Mutating a minibinder against the UPF0102 protein MCA0184

A valine on a surface helix, flanked by a methionine and a glutamate, marks the site studied here on MCA0184, a UPF0102 protein from Pseudomonadota. The binder is a helical miniprotein of 88 residues. All structures and effects on binding come from computational prediction, and none has been measured.

Target sequence: MAVSGSHRPLTGPQAESWTAEYLTARGLRLIERNYRCRLGEIDLVMAEGATLVFVEVRYRSGKRYGGALASVDRHKCRRLLATAQHYMVEHRVTGAVRLDVVAVSPGAAGPQAEWIRNAIEAQ

Starting binder sequence: PLSEEEKRIAQELIEVLWKAIDEAKSEEERQDYIKFGGLVLRYKRRGGTDRELAGGARRRYEEIKAKYPNPELAEAARRFMELAERNR

Predicted structure:
């Protein structure tokens, strides 16, 4: 049974786990996975130094072009922001925070990531 | 962006909300305070310029005030709401 080179996309949870490892290798520390409240959910809550980083993980098979991103992204961004603020109040977060997106896609040598720091700015 | 005074008023409200959260008598009350705090934090992060957030915060607070009388919270929220109204 070979996964490497089979071109199968990761499942959502697999992409989240991979992303957590990817970011940890780059100096972030995992605090919590799958934080949920009635407003929405956050895939990963991490720390980069003193900065709390809320991470949205997106797994794509290279089909960014297709319109779904525009409408789903707006709703998801709103829910993510609301959920992050719920976390911040509940956990009394007083320091710097950031909302990042990691877009995970398949590649020849395994998954690849595009890490967009501060991608979901609270406009 | 918020002035130093405006930042202090918003922070005071958040601190009063933390106290209210600790003293809440039900999970519903606790969650209502947390949701209100979330709107205040988002307003603060946006530099105090988002009229929709200010309106949402007012509506949420009016619901809380009706359900859970709390004079200290009411005063902190009043000061915050006055500030938010001026910045429009």
């Amino acid at each position: 049974m070979a996964v490497s080179g089979s071109h199968r996309p990761l499942t959502g949870p697999q992409a989240e786990s991979w992303t957590a490892e990817y970011l940890t290798a780059r100096g972030l520390r995992l605090i919590e996975r799958n934080y949920r409240c009635r407003l929405g959910e956050i895939d990963l809550v991490m720390a980069e130094g003193a900065t709390l980083v809320f991470v949205e993980v997106r797994y794509r098979s290279g089909k960014r072009y297709g319109g779904a991103l525009a409408s789903v992204d707006r709703h998801k961004c709103r829910r993510l922001l609301a959920t992050a603020q719920h976390y911040m109040v509940e956990h009394r977060v007083t320091g710097a925070v950031r909302l990042d997106v990691v877009a995970v896609s398949p590649g020849a040598a395994g998954p690849q990531a595009e890490w967009i720091r501060n991608a979901i700015e609270a406009q | 962006p918020l002035s130093e005074e405006e930042k202090r008023i918003a922070q005071e409200l958040i601190e009063v909300l933390w106290k209210a959260i600790d003293e809440a008598k039900s999970e519903e009350e606790r969650q209502d305070y947390i949701k209100f705090g979330g709107l205040v934090l988002r307003y603060k992060r946006r530099g105090g310029t988002d009229r929709e957030l200010a309106g949402g915060a007012r509506r949420r607070y009016e619901e809380i005030k009706a359900k859970y009388p709390n004079p200290e919270l009411a005063e902190a929220a009043r000061r915050f709401m006055e500030l938010a109204e001026r910045n429009r």

That valine is the target's Val89. From the binder's first helix, Trp18 hydrogen bonds to its backbone and rests against target Arg92 and Thr94, while Asp22 forms a salt bridge with Arg92. From the second helix, Ile34 covers target His86, Val89 and Glu90, and Leu41 lies against target Met88 and Val89. Around them, binder Arg30, Gln31 and Arg42 meet target Glu90, His86 and Gln85, respectively, and binder Lys35 lies near target Arg38. This starting binder is the current lead until a design beats it. Mutations always refer to the binder.

R30L with L41K may render the binder less potent than the current lead, according to the prediction. In the lead, Arg30 pairs with target Glu90, and Leu41 sits on target Met88 and Val89. The variant cannot be placed reliably, so its contacts are unknown. Losing a charge pair and bringing a charge onto a nonpolar patch are both plausible costs.

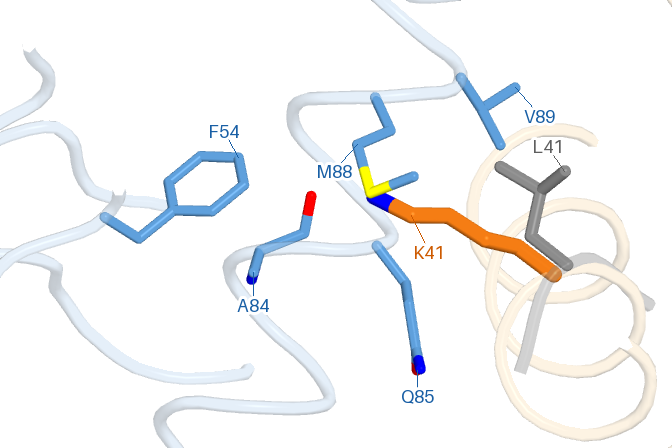
L41K overlaid on the earlier pose near target Gln85, Met88 and Val89, with the old side chain in gray, the new one in orange and target residues in blue. Only one of the repeated predictions is pictured each time, with dashes for its possible hydrogen bonds; some don't hold up in repeat predictions, and the text doesn't count them.

When K35E and T49V are modeled, the complex is greatly stabilized. Binder Lys35 holds a positive charge near target Arg38, whereas Glu35 forms a salt bridge with that arginine and leans on neighboring Leu39. Binder Asp32 now pairs with Arg38 too, and binder Arg45 reaches target Met88, although Trp18 leaves target Thr94. Loop position 49 has no lasting contact before or after, so turning repulsion into attraction is the likelier cause, though it is not tested alone. This design becomes the current lead.

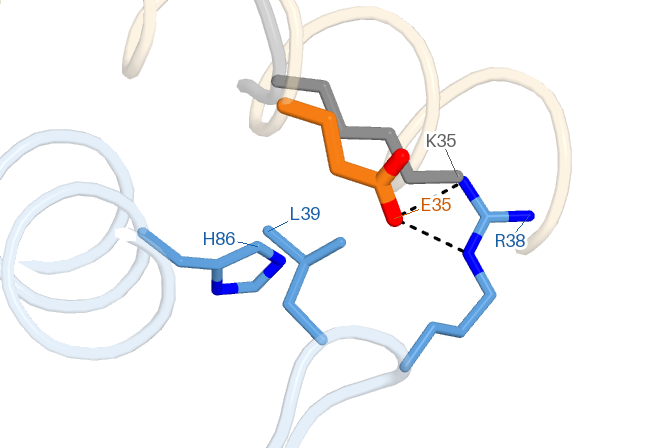
K35E with target Arg38, Leu39 and His86.

The next variant carries D32H and G37A, and the computed verdict is strongly destabilizing for binding. On the lead's second helix, Asp32 pairs with target Arg38 and Gly37 just grazes target Val89. Histidine gives up the negative charge, and alanine adds a methyl group close to the target. With no dependable model of the new complex, the loss cannot be assigned to either.

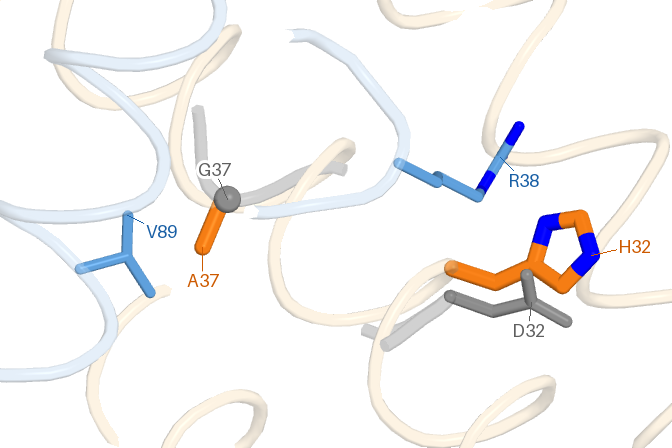
G37A and D32H with target Arg38 and Val89.

R30Y with I34S is predicted to make the binder far less potent at binding the target. Arg30 supplies the charge opposite target Glu90, and Ile34 fills the space among target His86, Val89 and Glu90. No clear binding arrangement emerges for the variant. Tyrosine cannot replace a salt bridge, and serine is probably too small and polar to stand in for isoleucine.

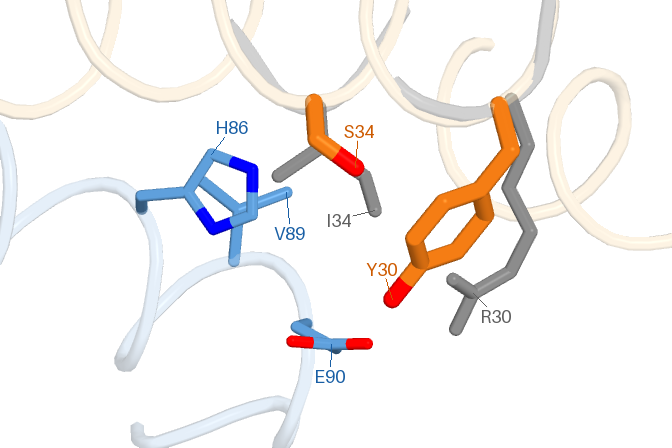
I34S and R30Y overlaid on the earlier pose, with target His86, Val89 and Glu90.

Modeling W18F with D22E leaves the complex greatly destabilized. Both mutations look conservative, yet the binder's position becomes uncertain. Phenylalanine lacks the ring NH that Trp18 offers to the backbone of target Val89. Glutamate keeps the charge of Asp22, but its extra length may suit target Arg92 less well. Staying within a chemical class does not guarantee the same interactions.

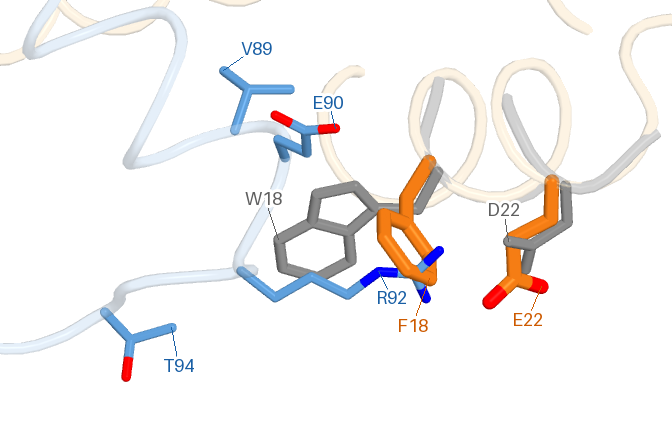
W18F and D22E overlaid on the earlier pose, with target Val89, Glu90, Arg92 and Thr94.

For the design combining D22Y and R30Y, the predicted verdict is a large loss of binding. In the lead, these positions form salt bridges with target Arg92 and Glu90, respectively. The new contacts cannot be read with confidence, but bulky neutral rings would presumably deprive both target charges of their partners.

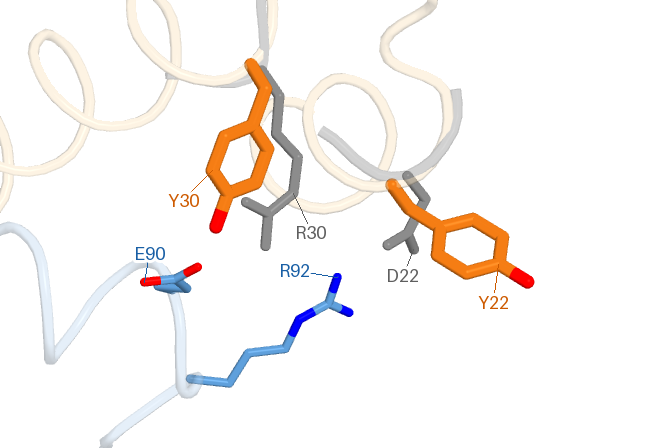
R30Y and D22Y overlaid on the earlier pose, with target Glu90 and Arg92.

W18Q with I34R is expected to leave the binder much less potent than the current lead. Trp18 and Ile34 both engage the region around target Val89. Glutamine can donate a hydrogen bond but lacks the broad face of tryptophan, and arginine brings a long, charged chain to a spot held by a compact hydrophobic one. These explanations are inferences, since the variant finds no convincing placement.

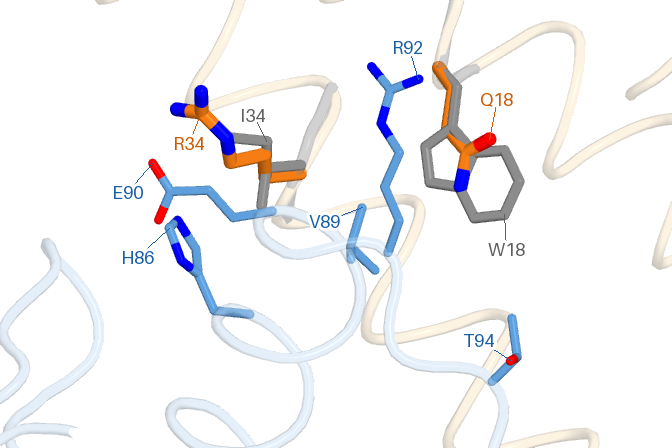
W18Q and I34R overlaid on the earlier pose, with target His86, Val89, Glu90 and Arg92.

When W18H and G37K are modeled, the complex is severely destabilized, and its geometry is unresolved. Histidine has a ring NH, but its smaller ring may not span the target's Val89 backbone and Arg92 side chain as Trp18 does. Lysine, meanwhile, may crowd Val89, which binder Gly37 only brushes.

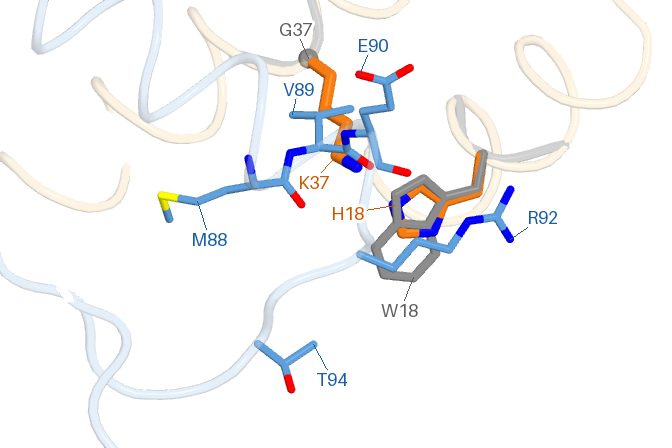
W18H and G37K overlaid on the earlier pose, with target Met88, Val89, Glu90 and Arg92.

Another variant pairs D32N with G37Y, and it is computed to be strongly destabilizing. Asparagine keeps the shape of Asp32 without the charge that attracts target Arg38. Tyrosine puts a large ring where even glycine comes close to target Val89. A clash is a reasonable guess, although there is no trustworthy pose to confirm it.

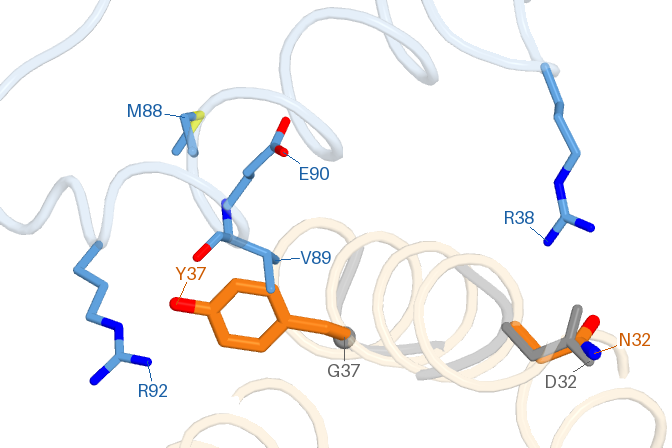
G37Y and D32N overlaid on the earlier pose, with target Arg38, Met88 and Val89.

W18L with D32K may render the binder far less potent, as modeled. Leucine cannot make the side-chain hydrogen bond from Trp18 to target Val89, and lysine replaces an acidic partner of target Arg38 with a like charge. Either could contribute, and the prediction does not settle where this binder sits.

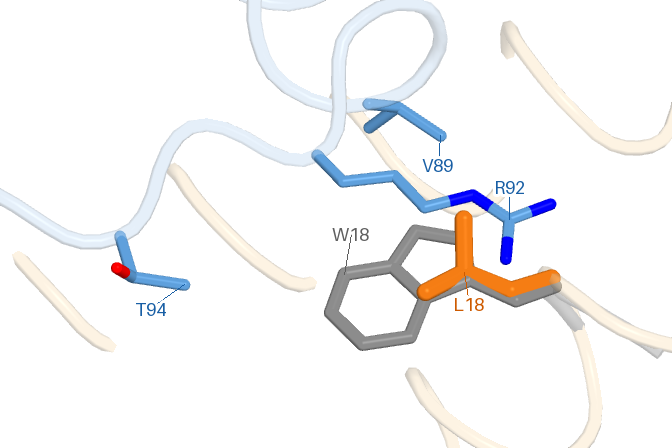
W18L overlaid on the earlier pose, with target Val89, Arg92 and Thr94.

With E28P and D32E modeled, the stability of the complex is essentially unaffected, and the current lead stays. Binder Glu28 only skims target Arg38, and Pro28 has no lasting contact. Glu32 drops the salt bridge that Asp32 makes with Arg38, while binder Glu35 and Arg45 lose their packing against target Leu39 and Met88. The bridge from position 32 therefore seems dispensable, at least while the negative charge remains. The earlier losses involving this position may reflect its change of charge or the accompanying mutations.

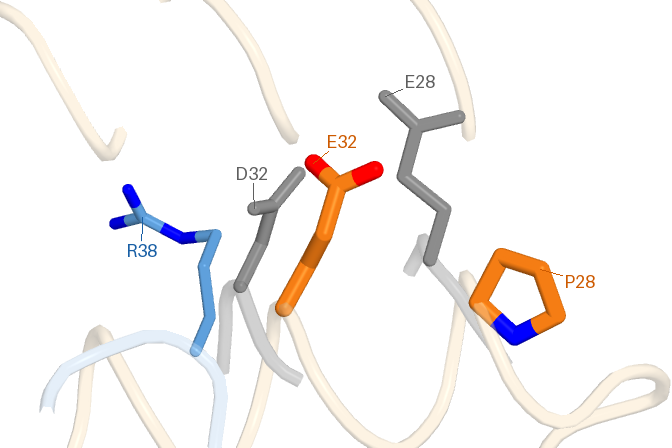
D32E and E28P with target Arg38.

The next design carries R42Y and G48I, and the predicted verdict is stabilizing for binding. Tyr42, on the second helix, lies against target Gln85 as Arg42 does, and loop position 48 stays out of steady contact. The contacts alone do not explain the gain. A flat, neutral ring may fit Gln85 better, or isoleucine may influence the binder's own loop. Both mutations are carried forward in the current lead.

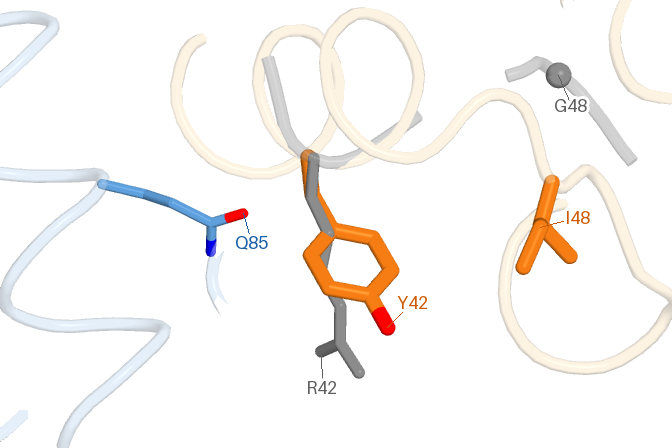
R42Y and G48I with target Gln85.

W18L with G37A is predicted to make the binder less potent than this new lead. Leu18 still touches target Arg92, but the hydrogen bonds that Trp18 makes with target Val89 and Arg92 are gone. Ala37 now presses against Val89, while binder Leu41 loses that contact and binder Arg30 loses its packing with target Glu90. A methyl group can apparently fit at position 37, though perhaps at its neighbors' expense.

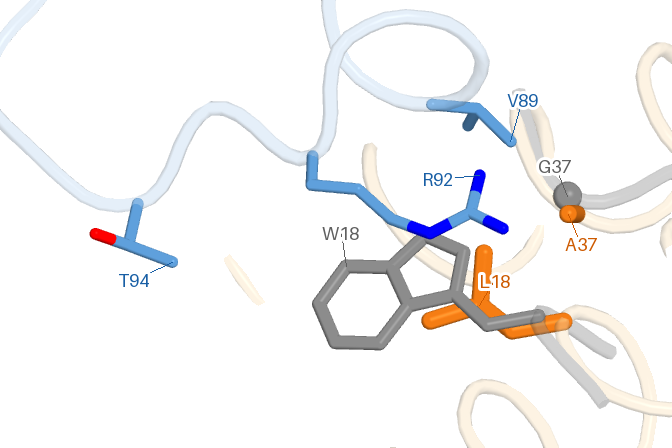
W18L and G37A with target Val89, Arg92 and Thr94.

When W18L is modeled with Y42M, the complex is greatly destabilized. Leu18 again keeps contact with target Arg92 without the hydrogen bonds. Met42 only grazes target Leu81 and Gln85, whereas Tyr42 rests against Gln85. Loosening the hold of both helices at once may account for the size of the loss.

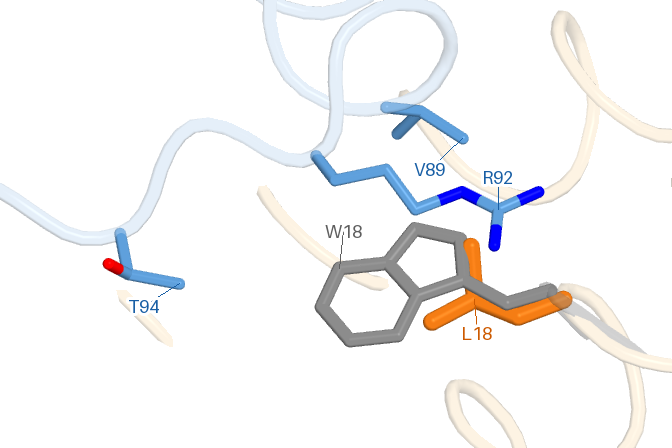
W18L with target Val89, Arg92 and Thr94.

For the variant with I21T and L41M, the computed verdict is destabilizing. Ile21, on the first helix, lightly touches target Val89 and Arg92, and the smaller threonine no longer does. Met41 keeps the contact of Leu41 with Val89 but loses target Met88. Binder Tyr42 gains a contact with target Leu81, which seems not to make up for thinner coverage of the nonpolar patch.

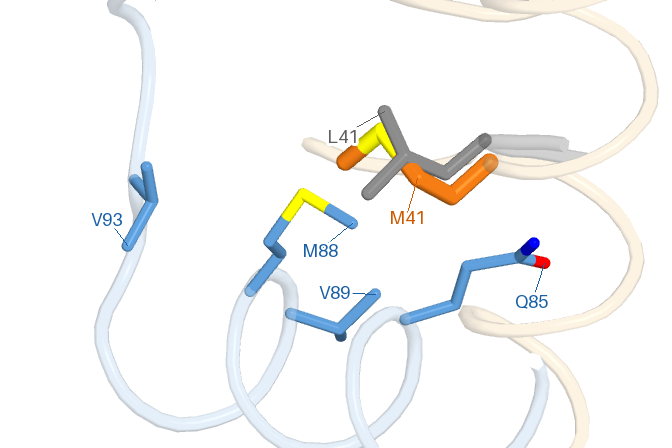
L41M with target Gln85, Met88, Val89 and Val93.

I64V with N87H is expected to leave the binder about as potent as the current lead, which is retained. Position 64 lies in the binder's third helix and position 87 in its tail. Neither has a persistent contact with the target before or after, consistent with the neutral result.

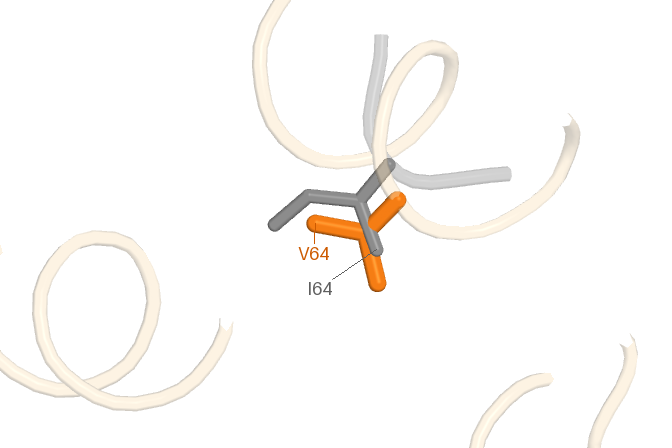
I64V, with no target residue near enough to be drawn.

Modeling W18L with R46F destabilizes the complex. Leu18 retains only its packing against target Arg92. On the second helix, Arg46 rests on the target's terminal Gln123, whereas Phe46 rests on target Ala122, and binder Asp50 gains a salt bridge with target Arg78. These peripheral contacts apparently cannot repay the hydrogen bonds lost at position 18.

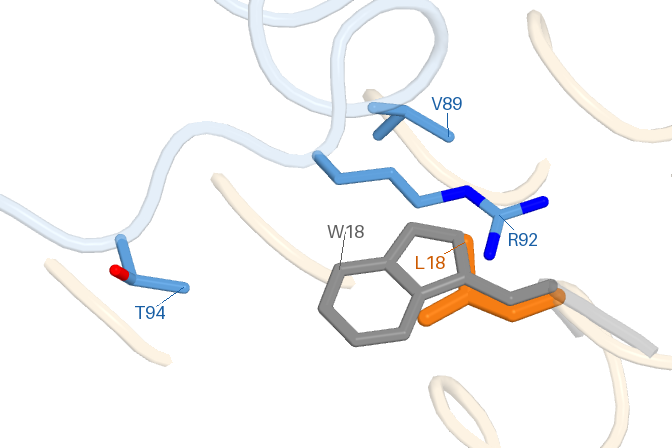
W18L beside target Val89, Arg92 and Thr94.

A design combining L17F and W18L is predicted to be destabilizing for binding. Position 17 makes no steady target contact with either side chain. Leu18 touches target Arg92 without the hydrogen bonds of tryptophan, and binder Arg30 and Arg45 lose their packing against target Glu90 and Met88. An aromatic ring next door does not seem to substitute for the one removed.

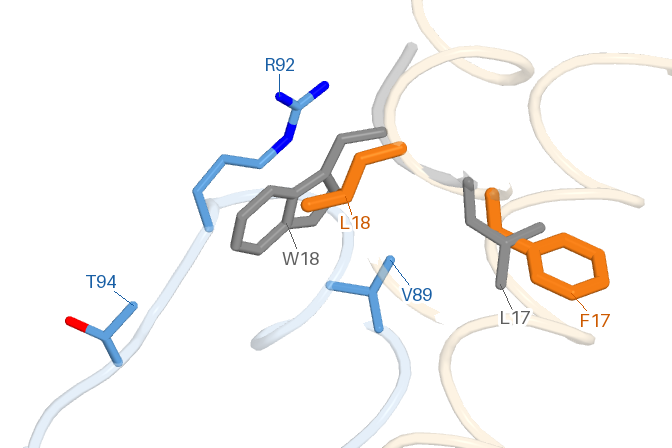
W18L and L17F with target Val89, Arg92 and Thr94.

The best design overall carries K35E, R42Y, G48I and T49V. It is predicted to bind far better than the starting binder, and its interface is modeled with confidence.

Final binder sequence: PLSEEEKRIAQELIEVLWKAIDEAKSEEERQDYIEFGGLVLYYKRRGIVDRELAGGARRRYEEIKAKYPNPELAEAARRFMELAERNR

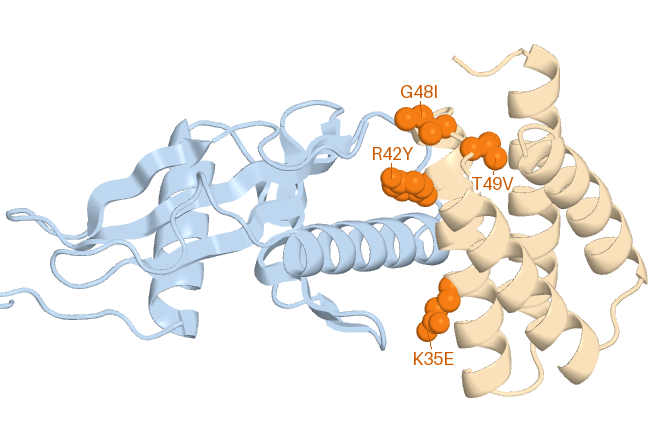
The whole final complex, with the target in pale blue, the binder in pale orange and the side chains that differ from the start as orange spheres.

The predictions favor a binder that covers the target's Met88 and Val89 with well-fitted nonpolar side chains, here Ile34 and Leu41, with a tiny residue at position 37 and tyrosine at position 42 against target Gln85. They favor tryptophan at position 18, where one side chain both hydrogen bonds to the backbone of target Val89 and lies against target Arg92. Every design that replaces it fares worse, although mutations always come in pairs, so each preference for a single position is an inference.

Around that center, the predictions favor complementary charges: binder Asp22 opposite target Arg92, binder Arg30 opposite target Glu90, and acidic residues at binder positions 35 and 32 near target Arg38. The changes to avoid, by the same predictions, are a positive charge facing Arg38, charged or small polar residues on the nonpolar patch, bulky side chains at position 37, and neutral replacements for Asp22 and Arg30.